The target is the bacterial PduO protein.

Target sequence: MTEISADRAQKGIAAAAAKAREIGSAHSISIVDSGRNLLAFHRMDNALLASIEISQGKAYTARSLNMKTGDVTQYVQPGGPFYAMETSHRTPLVVFGGGLPVELGGKVVGAVGVAGGSIDQDVAVAEAAIAAITKG

Starting binder sequence: SKAAMIKMLESIRDFLAEIIRDREAELRRLRAGPGSREVERQIRRVERELREGRKFYRTAEELLRKLKS

Computed backbone of the complex, before any changes:
Amino acid sequence: MTEISADRAQKGIAAAAAKAREIGSAHSISIVDSGRNLLAFHRMDNALLASIEISQGKAYTARSLNMKTGDVTQYVQPGGPFYAMETSHRTPLVVFGGGLPVELGGKVVGAVGVAGGSIDQDVAVAEAAIAAITKG
Amino acid sequence: SKAAMIKMLESIRDFLAEIIRDREAELRRLRAGPGSREVERQIRRVERELREGRKFYRTAEELLRKLKS
């Protein structure tokens, strides 16, 4: 099993920023390792201040649950079996889209979190990061 | 699909197990150390967090049992 190297994380940051420029949005981009430790962070010019912490929370959540954060939303709704689970944890879980796990060799080895645009923009930017991280 | 739901529930359960272990270790440390009003408040907080985490853990396990039966 392989960890995300610092060099691969920087390639992920560069690809995410390039995608964001292409689609005309500004984001904070966070990449965490398998232990949820911050491996790389980049705030694009003009990215909302709130996006800094939210991008980190998305990466944390995606790695913690090995799920896209957008897929968690439905399970924490009122009336559901995990209602309010995201608020019972000391590090608040982010339960809306833009956090995606990173797989290498069939295992989740980290995650990317992107915040600052619409959910679709955040996801597209995160996908670009992952594609660059996982290129052989 | 049923397989995807099982994987999702296993991920939630495993994360909660990690949190429970961490809180149990923290509680042991707090109880072994010097007492104080602040330490007692921390113990009560950790105990509350354990009750919540264990509740969600049992929920995940129950749903997994139903899906796998």

All structures and binding effects described here are computed, and none has been measured experimentally.

The starting binder serves as the current lead, and the first design changes its Glu49 to Gln. On helix 2, the glutamate lies against target Arg90 and forms a salt bridge with it. Computed binding goes down. The variant cannot be placed reliably on the target, but the lost charge is a likely cause, since glutamine is nearly the same size.

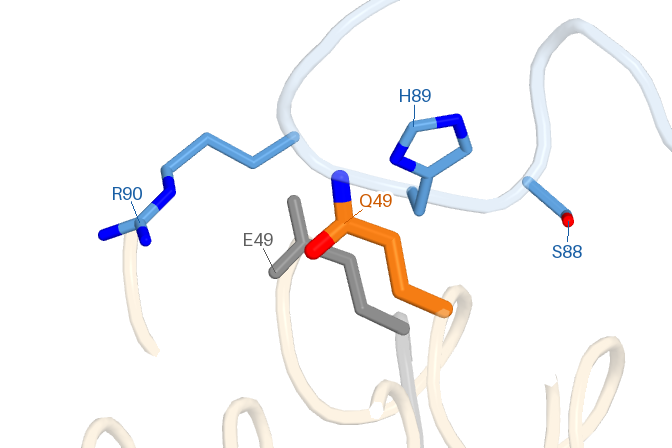
Binder Glu49 to Gln, with the old side chain in gray, the new one in orange, and target Ser88, His89 and Arg90 in blue. Here and below, any dashes link polar atoms that lie close in one sampled model; the text goes by what most predictions agree on, which may be fewer bonds.

On binder helix 1, Ser11 to Ile replaces a residue that only grazes target Ser64, Leu65 and Asn66. The predicted effect is strongly negative, and no dependable bound structure emerges. A branched, nonpolar side chain may crowd this stretch of the target.

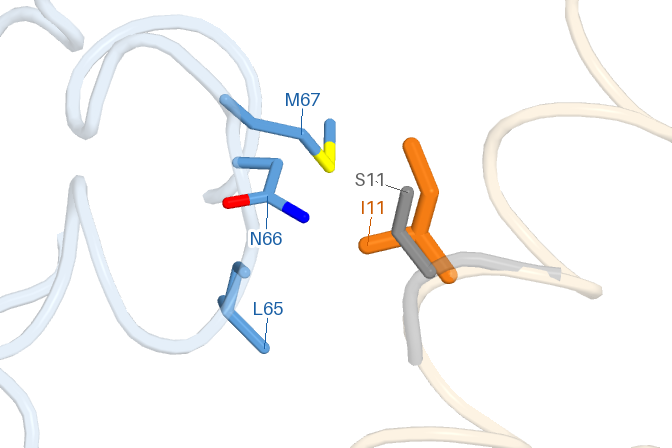
Binder Ser11 to Ile beside target Leu65, Asn66 and Met67.

Phe15 to Ala removes a helix 1 ring that rests against target Ser64, Leu65, His89 and Leu93. This design is expected to be a much weaker binder. Its placement is uncertain, but a methyl group presumably leaves most of the ring's space empty.

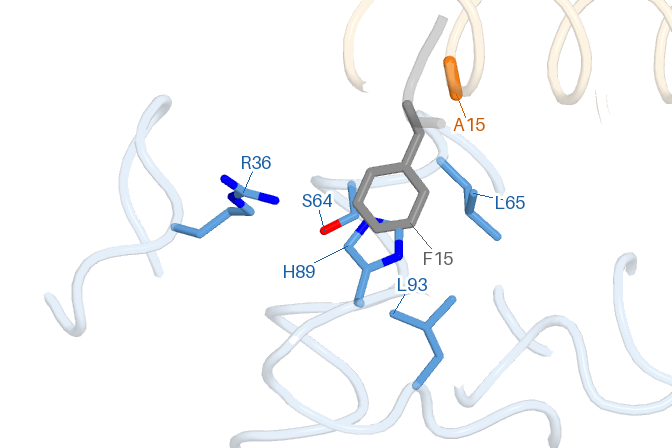
Binder Phe15 to Ala among target Ser64, Leu65, His89 and Leu93.

Phe15 to Trp puts a larger ring at the same site. Computed binding is essentially unchanged, and the lead keeps Phe15. Tryptophan retains the old contacts, reaches target Met85 and forms a hydrogen bond with target Tyr60. The site seems to accept a bigger aromatic group without rewarding the extra contacts.

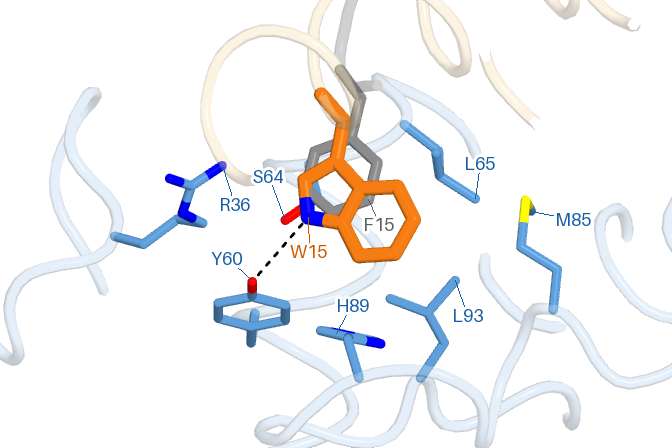
Binder Phe15 to Trp with target Tyr60, Leu65, Met85, His89 and Leu93.

Ser11 to Met returns to the binder serine that skims target Ser64, Leu65 and Asn66. The result is a poorer predicted binder, with no trustworthy model of its contacts. Bulk may again be the problem, with flexible methionine easier to accommodate than isoleucine.

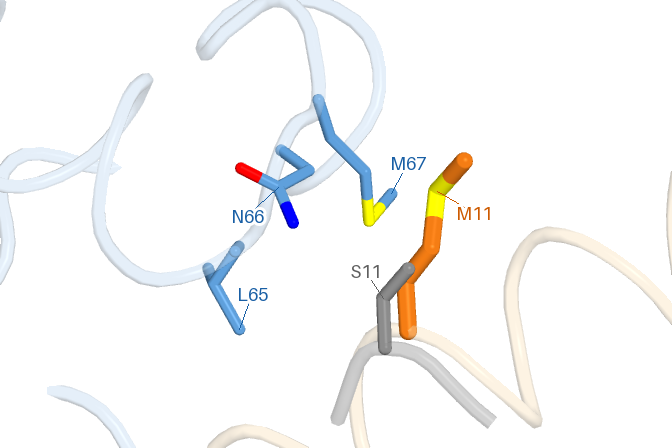
Binder Ser11 to Met near target Leu65, Asn66 and Met67.

Ile12 to Gln alters a helix 1 residue seated against target Phe82 and Met85. The replacement is predicted to be very harmful. The bound arrangement is unresolved, though a polar amide is probably a poor partner for these two hydrophobic side chains.

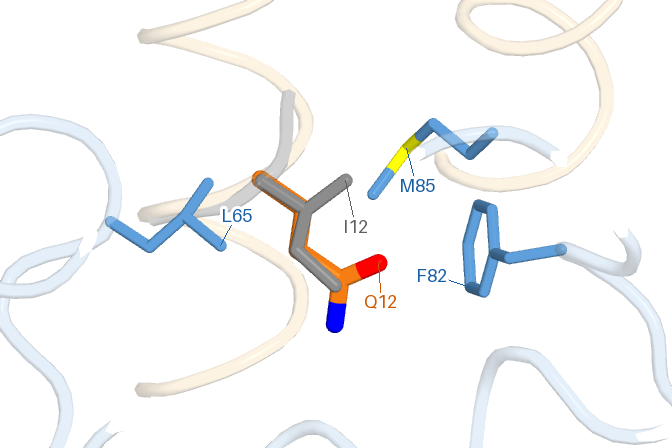
Binder Ile12 to Gln, overlaid on the earlier design's pose, with target Leu65, Phe82 and Met85.

Glu26 to His, on helix 1, replaces the binder's other salt-bridge partner for target Arg90. The predicted effect is negative, and the histidine's contacts cannot be assigned. Binder Arg23 also lies close to target Arg90, so losing the acid may leave the repulsion between the two arginines less well offset.

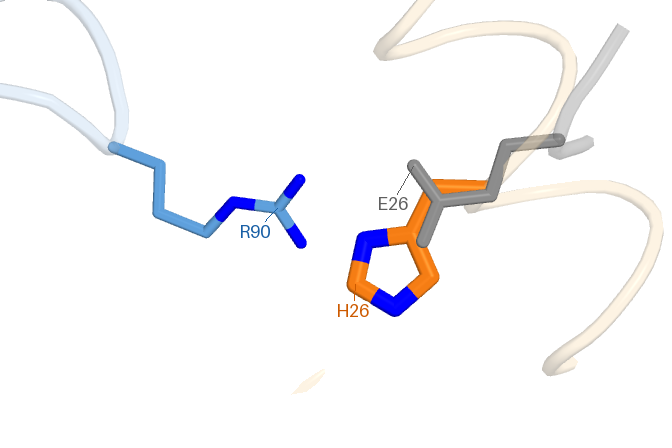
Binder Glu26 to His next to target Arg90.

Ser11 to Gly removes the small side chain bordering target Ser64, Leu65 and Asn66. This is predicted to be harmless but brings no gain, so the starting binder remains the current lead. Glycine still brushes target Ser64 and Leu65, and the result suggests that the serine hydroxyl contributes little.

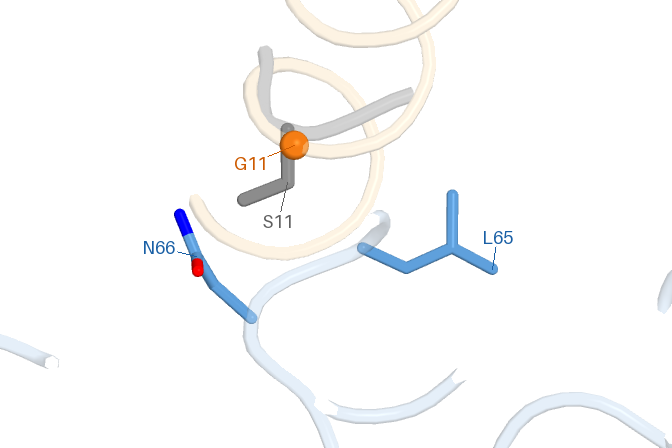
Binder Ser11 to Gly beside target Leu65 and Asn66.

The next design combines Ser11 to Asn, Phe15 to Tyr and Glu52 to Ala. In the lead, Ser11 makes only glancing contact, Phe15 sits among target Ser64, Leu65, His89 and Leu93, and Glu52 on helix 2 just reaches target Ser88. Computed binding goes up, and this becomes the current lead. Asn11 lies against target Leu65 and hydrogen bonds to its backbone. Tyr15 keeps the ring's contacts and adds a hydrogen bond to target His89, while Ala52 stays peripheral. Binder Leu16 also comes to rest on target Met85. The new hydrogen bonds plausibly help, but no single replacement can be credited.

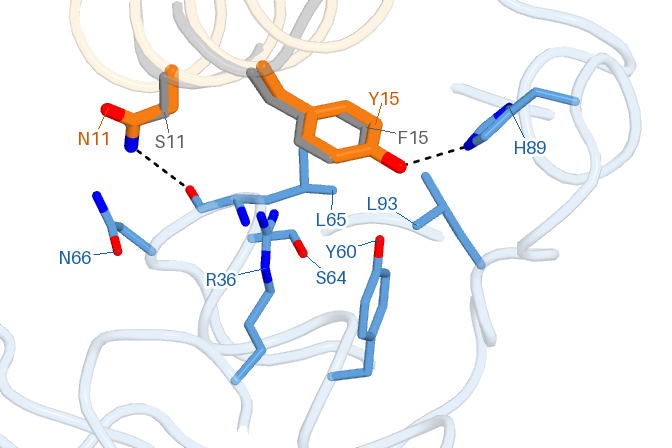
Binder Phe15 to Tyr and Ser11 to Asn with target Ser64, Leu65, Asn66, His89 and Leu93.

Asn11 to Tyr, Glu49 to Gly and Phe56 to Ile are made together. Asn11 bonds to the backbone of target Leu65. On helix 2, Glu49 touches target His89 and pairs with target Arg90, while Phe56 covers target Phe82 and Met85. The design is a far poorer predicted binder and has no reliable bound model. Crowding at position 11, the missing charge, a helix loosened by glycine and the loss of the ring at 56 could each contribute.

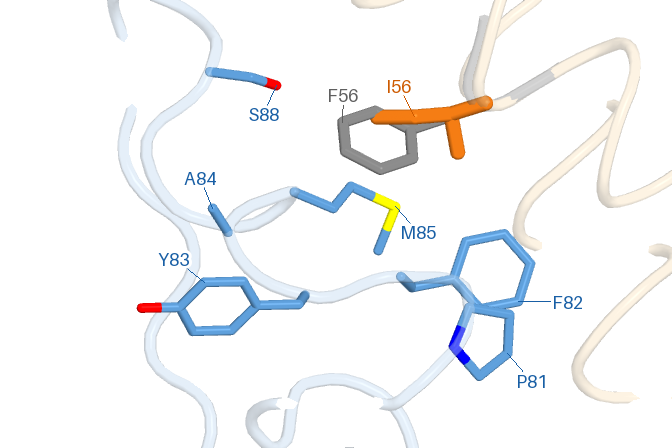
Binder Phe56 to Ile, overlaid on the earlier design's pose, with target Pro81, Phe82, Met85 and Ser88.

Tyr15 to Met replaces the ring that contacts target Ser64, Leu65 and Leu93 and hydrogen bonds to target His89. Computed binding drops sharply. Methionine keeps the first three partners and adds target Met85, but loses His89. Taken with the alanine and tryptophan designs, this suggests that the site needs a broad aromatic face, which a flexible hydrophobic chain cannot supply.

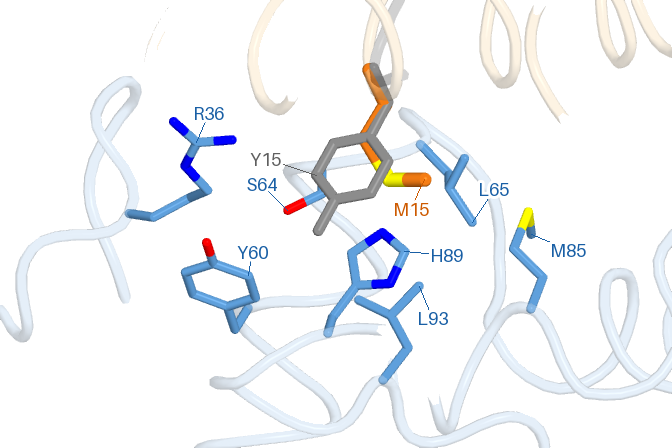
Binder Tyr15 to Met among target Ser64, Leu65, Met85, His89 and Leu93.

Met8 to Ala shortens a helix 1 side chain that leans on target Met67 and Tyr75. The replacement is predicted to be helpful and joins the current lead. Alanine still touches both residues, while binder Asn11 now reaches target Met67 and binder Ile12 reaches target Tyr75. The smaller side chain may let the helix settle closer.

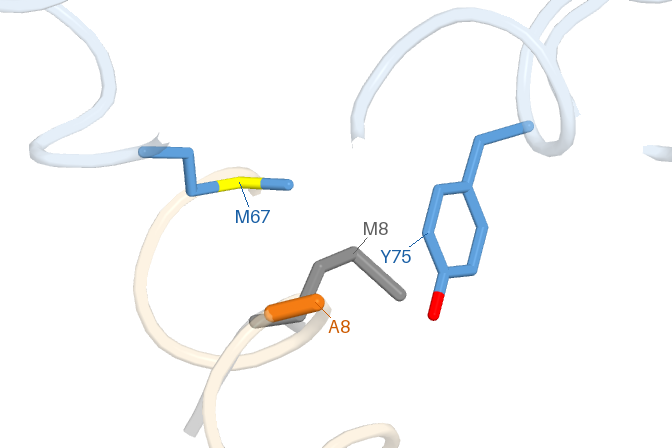
Binder Met8 to Ala beside target Met67 and Tyr75.

Leu16 to Asn changes a helix 1 residue in contact with target Met85. The design is expected to be a stronger binder and takes over as the current lead. Asn16 only skims target Met85 and His89, but binder Glu49 gains a hydrogen bond to the backbone of target Arg90. A small shift in seating may be responsible, as the local contacts do not explain the gain.

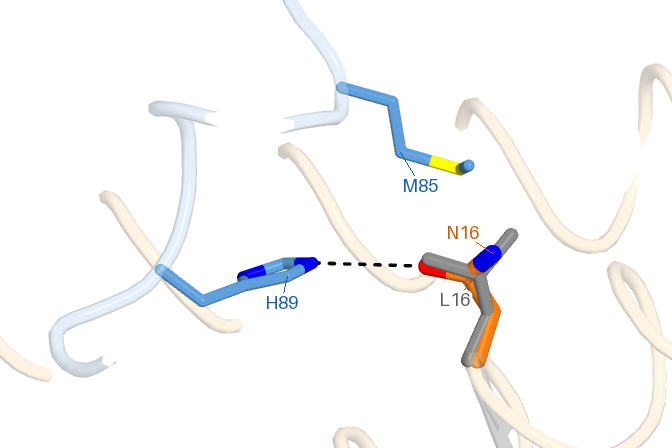
Binder Leu16 to Asn near target Met85 and His89.

Asn16 to Phe puts a ring where the amide lightly meets target Met85 and His89. The predicted effect is neutral, so Asn16 stays. Phenylalanine presses on target Met85, binder Tyr15 regains a hydrogen bond to target His89 that the lead now lacks, and binder Phe56 reaches target Ser88. With such different residues faring alike, neither size nor polarity explains the preference at position 16.

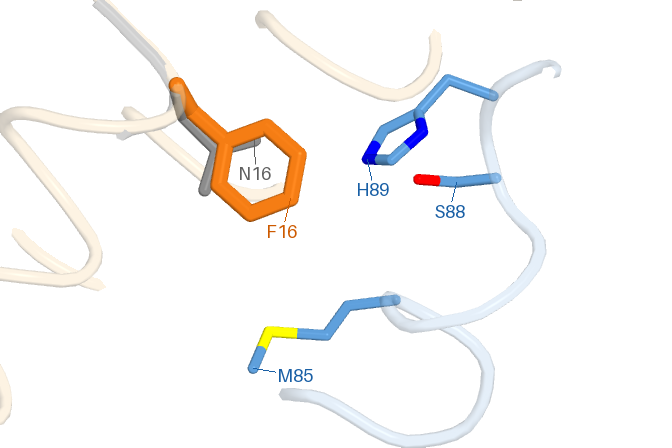
Binder Asn16 to Phe with target Met85, Ser88 and His89.

Ile12 to Phe enlarges the binder residue now nestled among target Tyr75, Phe82 and Met85. A much weaker binder is expected, and no convincing complex is obtained. The ring is probably too large or awkwardly shaped. Together with the glutamine design, this points to a need for both nonpolar character and a close fit.

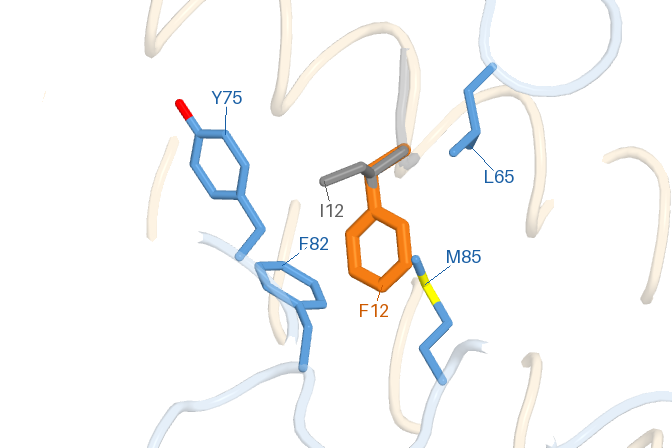
Binder Ile12 to Phe, overlaid on the earlier design's pose, with target Leu65, Tyr75, Phe82 and Met85.

Another design combines Met5 to Gln, Arg23 to Leu and Glu26 to Tyr on helix 1. Met5 grazes target Tyr75, Arg23 lies against the like-charged target Arg90, and Glu26 forms a salt bridge with that same arginine. Computed binding stays about level, and none of the replacements is kept. Gln5 remains marginal, Leu23 rests on target His89, and Tyr26 scarcely reaches Arg90. Binder Tyr15 loses its contact with His89, and binder Glu49 loses its packing and salt bridge with Arg90. Relief of the arginine repulsion may balance these losses, though the effects cannot be separated.

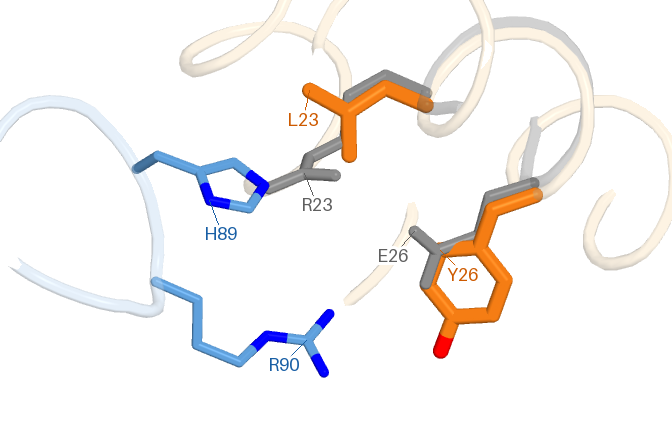
Binder Arg23 to Leu and Glu26 to Tyr beside target His89 and Arg90.

The best design overall carries Met8 to Ala, Ser11 to Asn, Phe15 to Tyr, Leu16 to Asn and Glu52 to Ala. It is a far better predicted binder than the starting design, and its interface is modelled with confidence.

Final binder sequence: SKAAMIKALENIRDYNAEIIRDREAELRRLRAGPGSREVERQIRRVERELRAGRKFYRTAEELLRKLKS

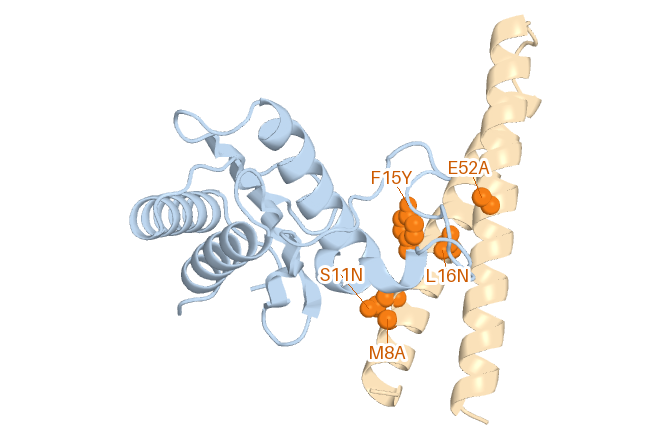
The whole final complex, with the target in pale blue, the binder in pale orange and the side chains that differ from the start as orange spheres.

Against this target, the predictions favor a closely fitted hydrophobic center. Binder position 12 suits a medium-sized nonpolar residue such as isoleucine against target Tyr75, Phe82 and Met85. Position 15 needs an aromatic ring against target Ser64, Leu65, His89 and Leu93. Binder Leu9, Phe56, Thr59, Ala60 and Leu63 also gather around target Phe82 in the model, although none is tested alone. Nearby, alanine is preferred to methionine at position 8, and position 11 suits a small or compact polar residue, with asparagine able to bond to the target backbone. Position 16 accepts both asparagine and phenylalanine.

Around target Arg90, the predictions favor glutamates at binder positions 26 and 49, at least while binder Arg23 is present. They argue against removing either acid on its own, placing bulky nonpolar residues at 11, putting a polar or oversized residue at 12, or giving up the ring at 15.